# Mutating a minibinder against a DUF3127 domain-containing protein

The target is a DUF3127 domain-containing protein from Bacteroidota.

Target sequence: MSFEVKGKLIFIGEVQTGQGRNGEWRKREFVIETQDTYPKQICFLLWNDKVELLDSCELNDIVQVRFQLASREYNGRWYTDATAYALQRRSMQEQDYVPATEQDDFPAGAAFTDDSEEELPF

Starting binder sequence: SNFMDSFIGQLYAMEDELGITDPKTVAQFDRMMDRLKAAAKTSEDTEEDEARFLAMYQKIANFLQAKAAQ

Computed backbone of the complex, before any changes:
Amino acid sequence: MSFEVKGKLIFIGEVQTGQGRNGEWRKREFVIETQDTYPKQICFLLWNDKVELLDSCELNDIVQVRFQLASREYNGRWYTDATAYALQRRSMQEQDYVPATEQDDFPAGAAFTDDSEEELPF
Amino acid sequence: SNFMDSFIGQLYAMEDELGITDPKTVAQFDRMMDRLKAAAKTSEDTEEDEARFLAMYQKIANFLQAKAAQ
């Protein structure tokens, strides 16, 4: 059984790479914030070709994430991985026609606004 | 299924990040990975097939972590 959750992209991580015996691997983290009464922040991992799913996404996009959960045990501790394998952008491109500027989705548009991350948390 | 390739990729990355190079361990891992990949290839995406795949994934992940601790 796969899981789905919707939320706002609040963090897009850098692609990390390595060289294994089976070739190069890639991983990438991202975080969404759910948009219900009690918002939650959820971190996901993307692997290999799936890291590219974020190439067409921007911060503050609303996305639907398809993922699976699996846990591993090590030294009496359990570690849970939330592994995403599909992303669907839901904000503007499916209903609100992008203001007629470009034929395809582009990550940097006129609606791209400065993030006010520079501020104090409290 | 859609998620299985991602978990297969994760296991290869875990092997690399954990620094597993012992030839006996590598051979055991490769045999388990072959079985996991075969299960993914023959999966009909039923809940039973997905559960079986994930159970195999968990055993392989636990094997890697146990070997890394030795």

All structures and binding outcomes here are computed predictions, not experimental measurements.

## Candidate 1: Q10L+Y57W+Q65H

With Q10L+Y57W+Q65H, predicted binding is weaker than for the starting design, which remains the current lead. In the lead, Q10 on helix 1 rests against target W47 and hydrogen-bonds to target D81, while Y57 and Q65 on helix 3 touch target A70 and Y74, respectively. Leucine cannot make that hydrogen bond, but the candidate has no reliable modelled pose, and the three effects cannot be separated.

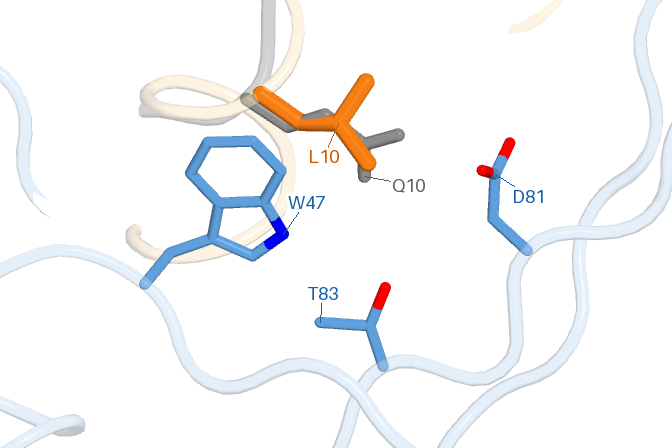
Q10L near target W47, D81 and T83, with the old side chain in gray, the new one in orange and target residues in blue. These views use one predicted model apiece and draw its polar contacts as dashes; the text counts only contacts that most of the models share.

## Candidate 2: Y57T

Y57T reduces predicted binding. The model cannot place this binder with confidence, but threonine may be too short to reach target A70 as the tyrosine ring does.

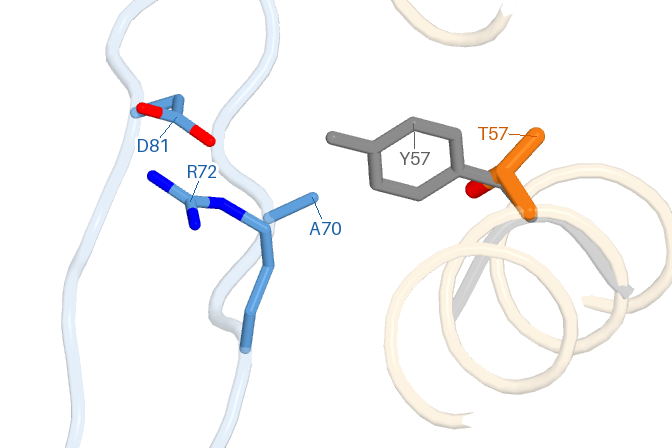
Y57T laid onto the earlier design's pose, near target A70, R72 and D81.

## Candidate 3: F7T

F7T is predicted to be harmful. On helix 1, F7 lies across the target's strand residues Q68, A70 and T83. A small, polar threonine would probably leave that patch poorly covered, though the new pose is too uncertain to confirm this.

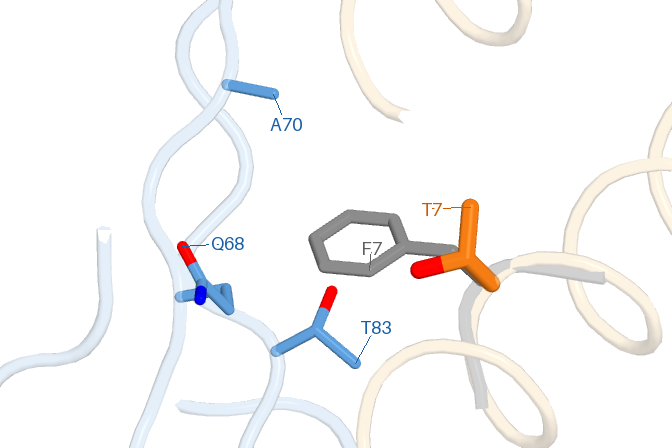
F7T beside target Q68, A70 and T83.

## Candidate 4: N2S+G9N+Q65M

N2S+G9N+Q65M comes out behind in the prediction. In the lead, N2 in the binder's opening loop grazes target Y85, G9 on helix 1 grazes target N48, and Q65 sits against target Y74. With no dependable pose for the candidate, the cause stays open.

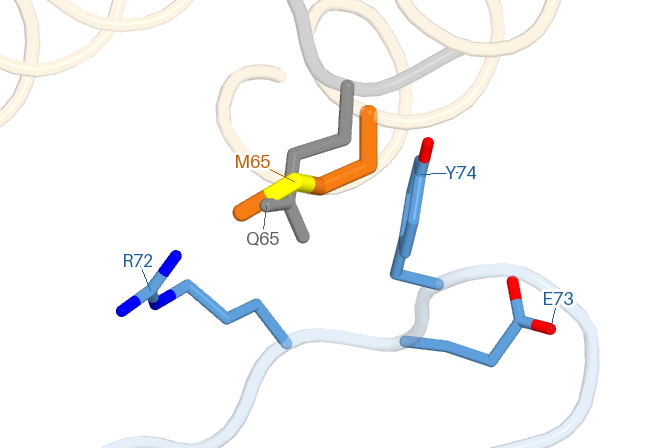
Q65M beside target R72, E73 and Y74.

## Candidate 5: G9R+Y12S+E50R

Predicted binding is much weaker with G9R+Y12S+E50R. These mutations put a long, charged chain near target N48, remove the helix 1 ring that touches target N22, and reverse the charge of a helix 3 residue that hydrogen-bonds to the backbone of target M1. Any of these could matter, and no trustworthy pose emerges to distinguish them.

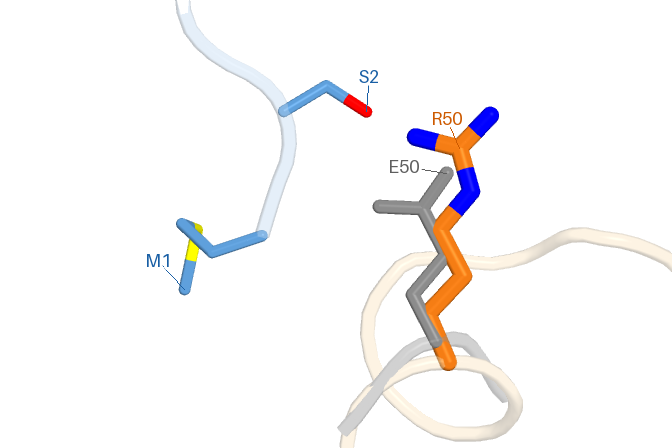
E50R near target M1 and S2.

## Candidate 6: L54F

L54F greatly reduces predicted binding. The leucine, on helix 3, nestles against target Q68. Phenylalanine is also hydrophobic, but its broad, rigid ring may not fit here; the pose is too uncertain to say.

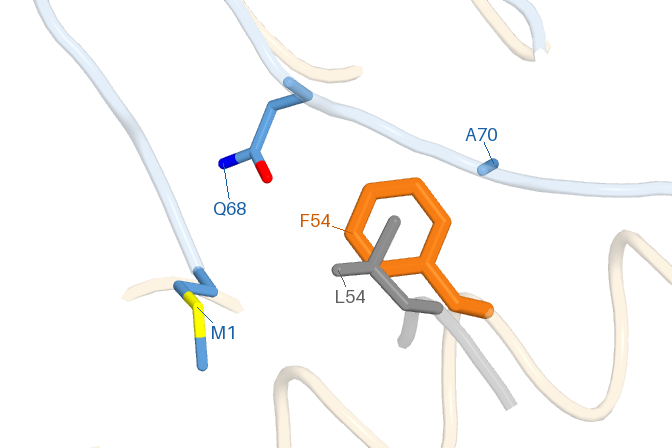
L54F near target M1, Q68 and A70.

## Candidate 7: V26Q

V26Q improves predicted binding and becomes the current lead. Both valine and glutamine at this helix 2 position lie against R21 in a target loop, so the contacts do not explain the gain. A flexible, polar side chain may simply be a better neighbour for a charged arginine.

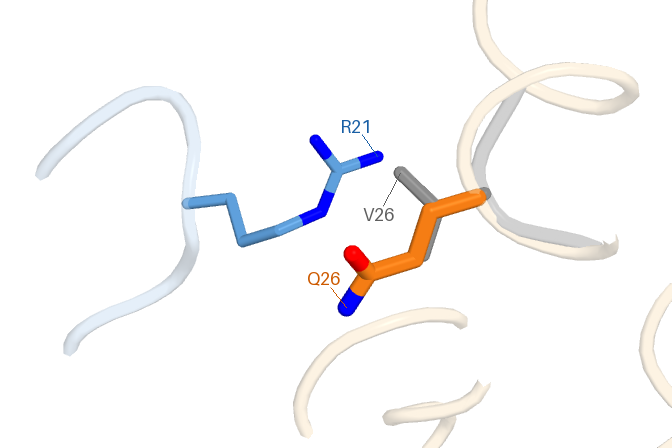
V26Q beside target R21.

## Candidate 8: G9A

G9A is predicted to be helpful and is carried forward alongside V26Q. Glycine only brushes target N48, whereas alanine also brushes target W47, and the binder's Q10 gains a hydrogen bond to target T83. Alanine favors helices more than glycine does, so it may steady helix 1 while adding a little contact surface.

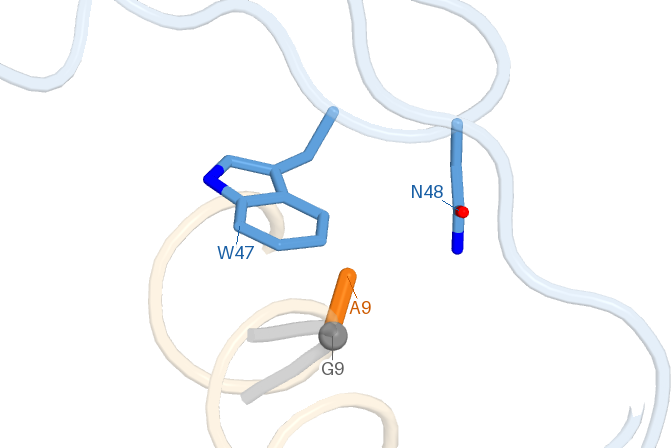
G9A beside target W47 and N48.

## Candidate 9: Q10M+L54M+Q65H

With Q10M+L54M+Q65H, predicted binding is much stronger, and all three mutations join the current lead. M10 gives up glutamine's hydrogen bonds to target D81 and T83 and instead packs against both, as well as target W47. M54 leaves target Q68 and only skims target A70. H65 keeps the contact with target Y74 and also leans on and hydrogen-bonds to target R72.

The surroundings adjust too: binder A9 settles against target N48, and binder L18 and A68 meet target Y74. Binder F7 and Y57 lose target A70, and binder E50 loses its bond to target M1. This candidate alone cannot apportion the credit. Q65H also appears in candidate 1, showing that a mutation cannot be judged from the result of its group.

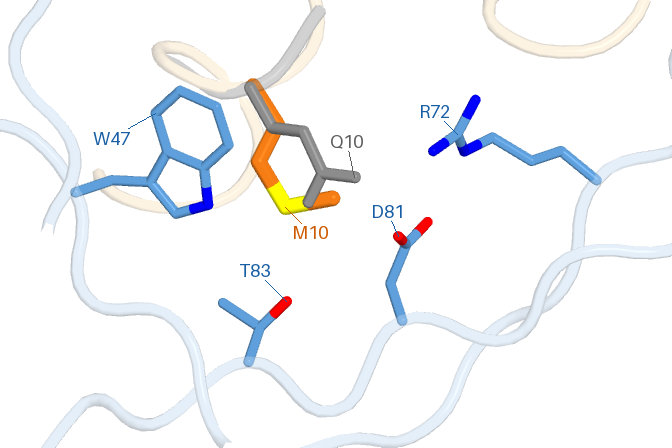
Q10M among target W47, R72, D81 and T83.

## Candidate 10: A9G

Reverting with A9G weakens predicted binding. Alanine now sits snugly against target W47 and N48, while glycine keeps only a faint touch on N48. This agrees with candidate 8, so the methyl group appears useful in both settings.

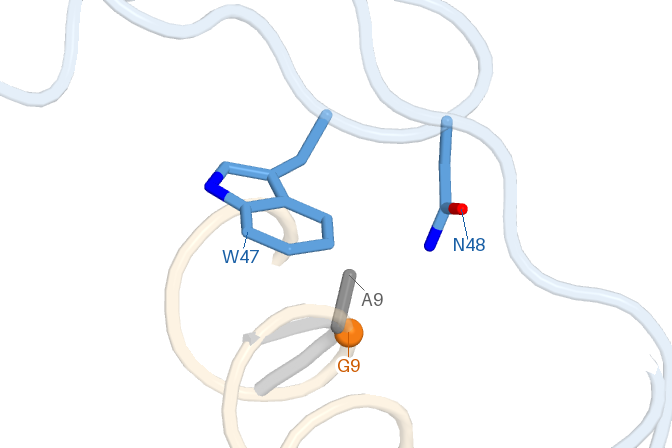
A9G beside target W47 and N48.

## Candidate 11: A13S+A68M+A69L

A13S+A68M+A69L comes out far behind in the prediction. On helix 1, S13 still touches target W25 and W47, but brings a hydroxyl to an aromatic surface that probably prefers alanine. At the end of helix 3, M68 keeps target Y74, while L69 loses alanine's light contact with it and only grazes target N75.

Binder L18 also loses target Y74, and H65 loses its hydrogen bond to target R72. New contacts from binder S6 to target W47 and binder F7 to target A70 evidently do not compensate. No single mutation can be blamed.

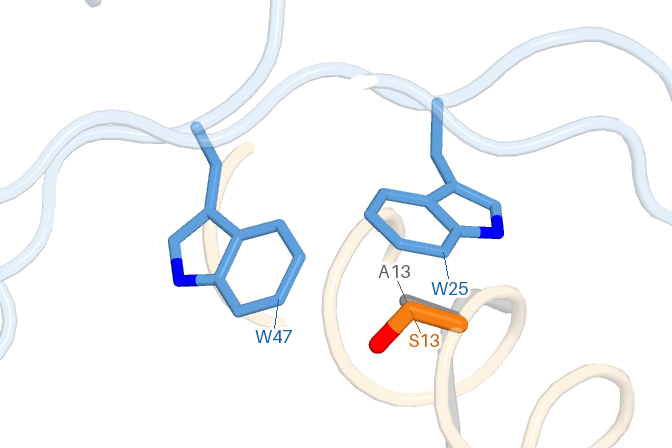
A13S beside target W25 and W47.

## Candidate 12: H65F

Predicted binding is reduced by H65F. Phenylalanine still rests on target R72 and Y74, but cannot form histidine's hydrogen bond to R72. Binder L18 and A68 also lose contact with target Y74, suggesting that histidine helps position this part of the interface.

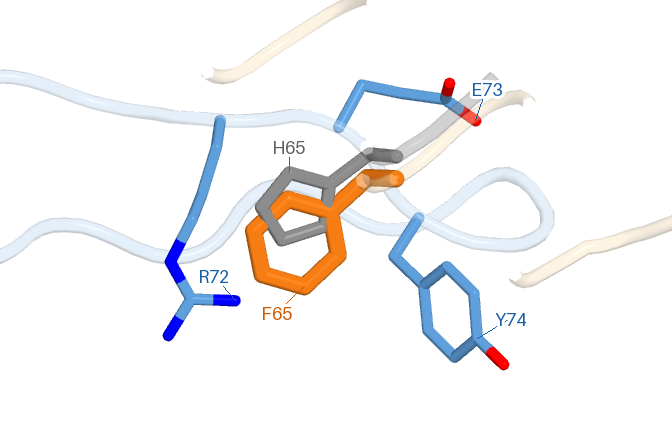
H65F beside target R72, E73 and Y74.

## Candidate 13: H65I

H65I is likewise predicted to be harmful. Isoleucine touches target R72 and Y74 without the hydrogen bond, binder L18 and A68 again lose target Y74, and binder M10 loses target D81. An aromatic and an aliphatic replacement both fall short, which points to the value of histidine's polar ring.

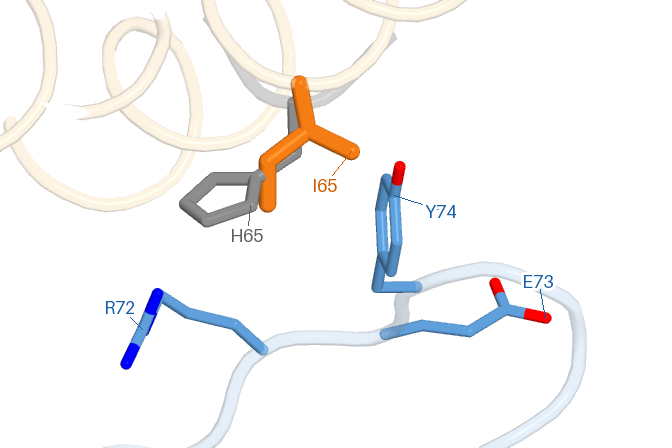
H65I beside target R72, E73 and Y74.

## Candidate 14: F3A

F3A makes predicted binding much weaker. Near the start of helix 1, alanine still touches target Q68 and Y85, and binder S6 even gains target W47. The contact partners alone therefore do not explain the drop; a methyl group presumably buries far less surface than a phenyl ring.

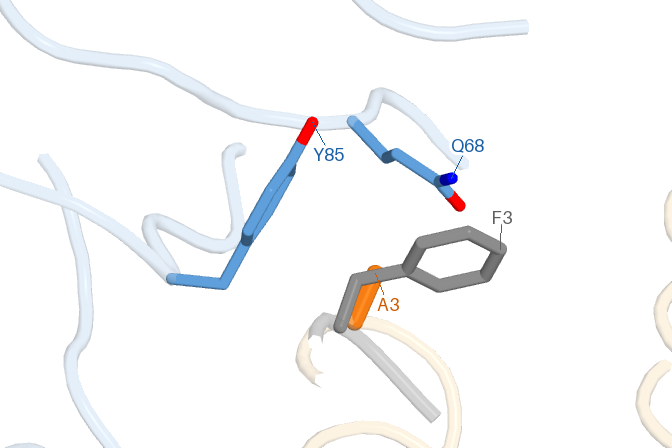
F3A beside target Q68 and Y85.

## Candidate 15: M10Q

With the reversion M10Q, predicted binding is greatly reduced. Glutamine keeps target W47 and restores the hydrogen bond to target D81, but loses methionine's packing against target D81 and T83, while binder Y57 regains target A70. This isolates methionine as an important part of candidate 9. Nonpolar coverage here seems worth more than the hydrogen bond, perhaps because burying an amide means stripping away its water.

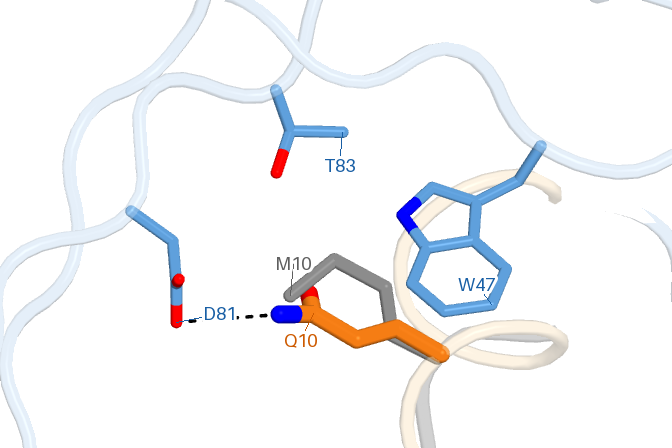
M10Q beside target W47, D81 and T83.

## Candidate 16: E17L+L18K+Q26Y

E17L+L18K+Q26Y is predicted to be very harmful. In the lead, E17 on helix 1 lies against target W25 and forms a salt bridge with target K27, and L18 touches target Y74. Q26 rests on target R21, with a backbone hydrogen bond between them. The mutations remove the acid, add a charge beside target Y74 and put a bulky ring by target R21. No reliable pose shows which matters most.

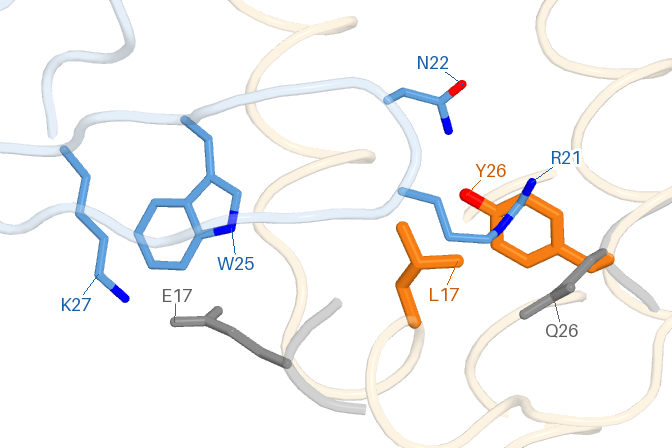
Q26Y and E17L laid onto the earlier design's pose, near target R21, N22, W25 and K27.

## Candidate 17: F3H

F3H falls far behind the current lead in the prediction. Histidine keeps target Q68 and Y85 and adds a hydrogen bond to Q68, while binder A9 loses target N48 and binder A68 loses target Y74. Together with F3A, this suggests that the position needs both size and hydrophobicity.

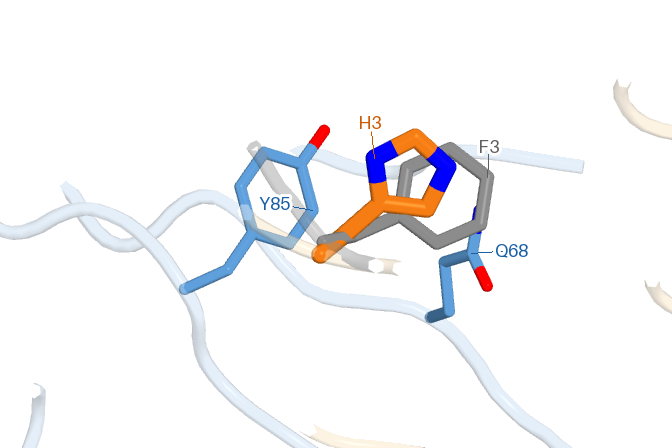
F3H beside target Q68 and Y85.

## Candidate 18: F7T+M10I+Q58F

Predicted binding is far weaker with F7T+M10I+Q58F, and the modelled pose is unreliable. The mutations remove the ring covering target Q68 and T83, put a shorter, branched chain by target W47, and eliminate the helix 3 glutamine that hydrogen-bonds to the backbone of target S71. F7T is unfavorable alone in candidate 3, so it probably contributes, but the other two effects are unresolved.

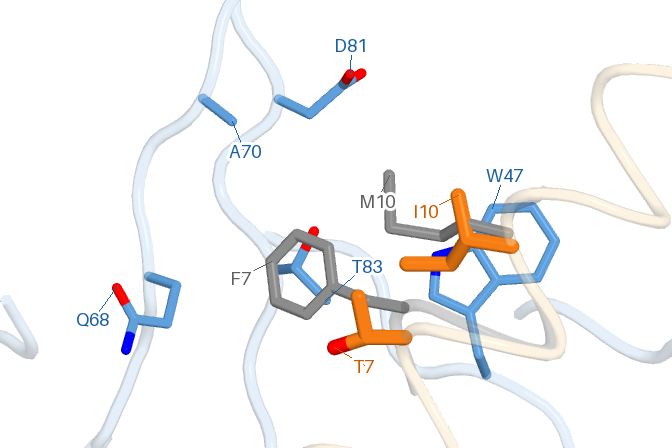
M10I and F7T laid onto the earlier design's pose, near target W47, Q68, A70, D81 and T83.

## What this target wants from a binder

The best design overall is candidate 9, carrying G9A+Q10M+V26Q+L54M+Q65H. Its predicted binding is much stronger than the starting design's, and its interface is modelled with confidence.

Final binder sequence: SNFMDSFIAMLYAMEDELGITDPKTQAQFDRMMDRLKAAAKTSEDTEEDEARFMAMYQKIANFLHAKAAQ

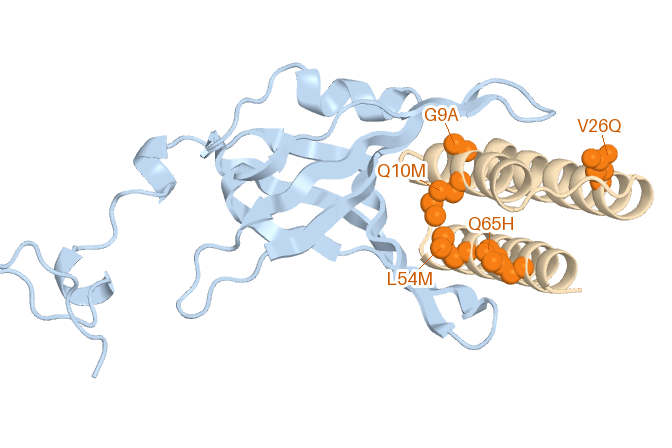
The final complex, with the target in pale blue, the binder in pale orange and side chains that differ from the start as orange spheres.

The predictions favor a nonpolar face on binder helix 1: F3 against target Q68 and Y85, F7 against target Q68 and T83, and flexible M10 across target W47, D81 and T83. Beside these, they prefer alanine to glycine at position 9, next to target W47 and N48. On helix 3 they favor H65, which both packs and hydrogen-bonds at target R72 and Y74, and on helix 2 they prefer Q26 to valine beside target R21.

Other modelled contacts are never tested individually. Binder A13 meets target W25 and W47, and binder L18 and A68 flank target Y74. Binder E15 and D30 form salt bridges with target R21, as E17 does with target K27, while binder D16 and Q58 hydrogen-bond to target W25 and the backbone of target S71, respectively.

The predictions discourage small or polar replacements for binder F3 and F7, glutamine at position 10 and purely hydrophobic replacements for H65. In the starting design, they also disfavor phenylalanine at 54 and threonine at 57. An added hydrogen bond is no guarantee of improvement: it appears to help at 65, but does not make up for losing the nonpolar side chain at 3 or 10.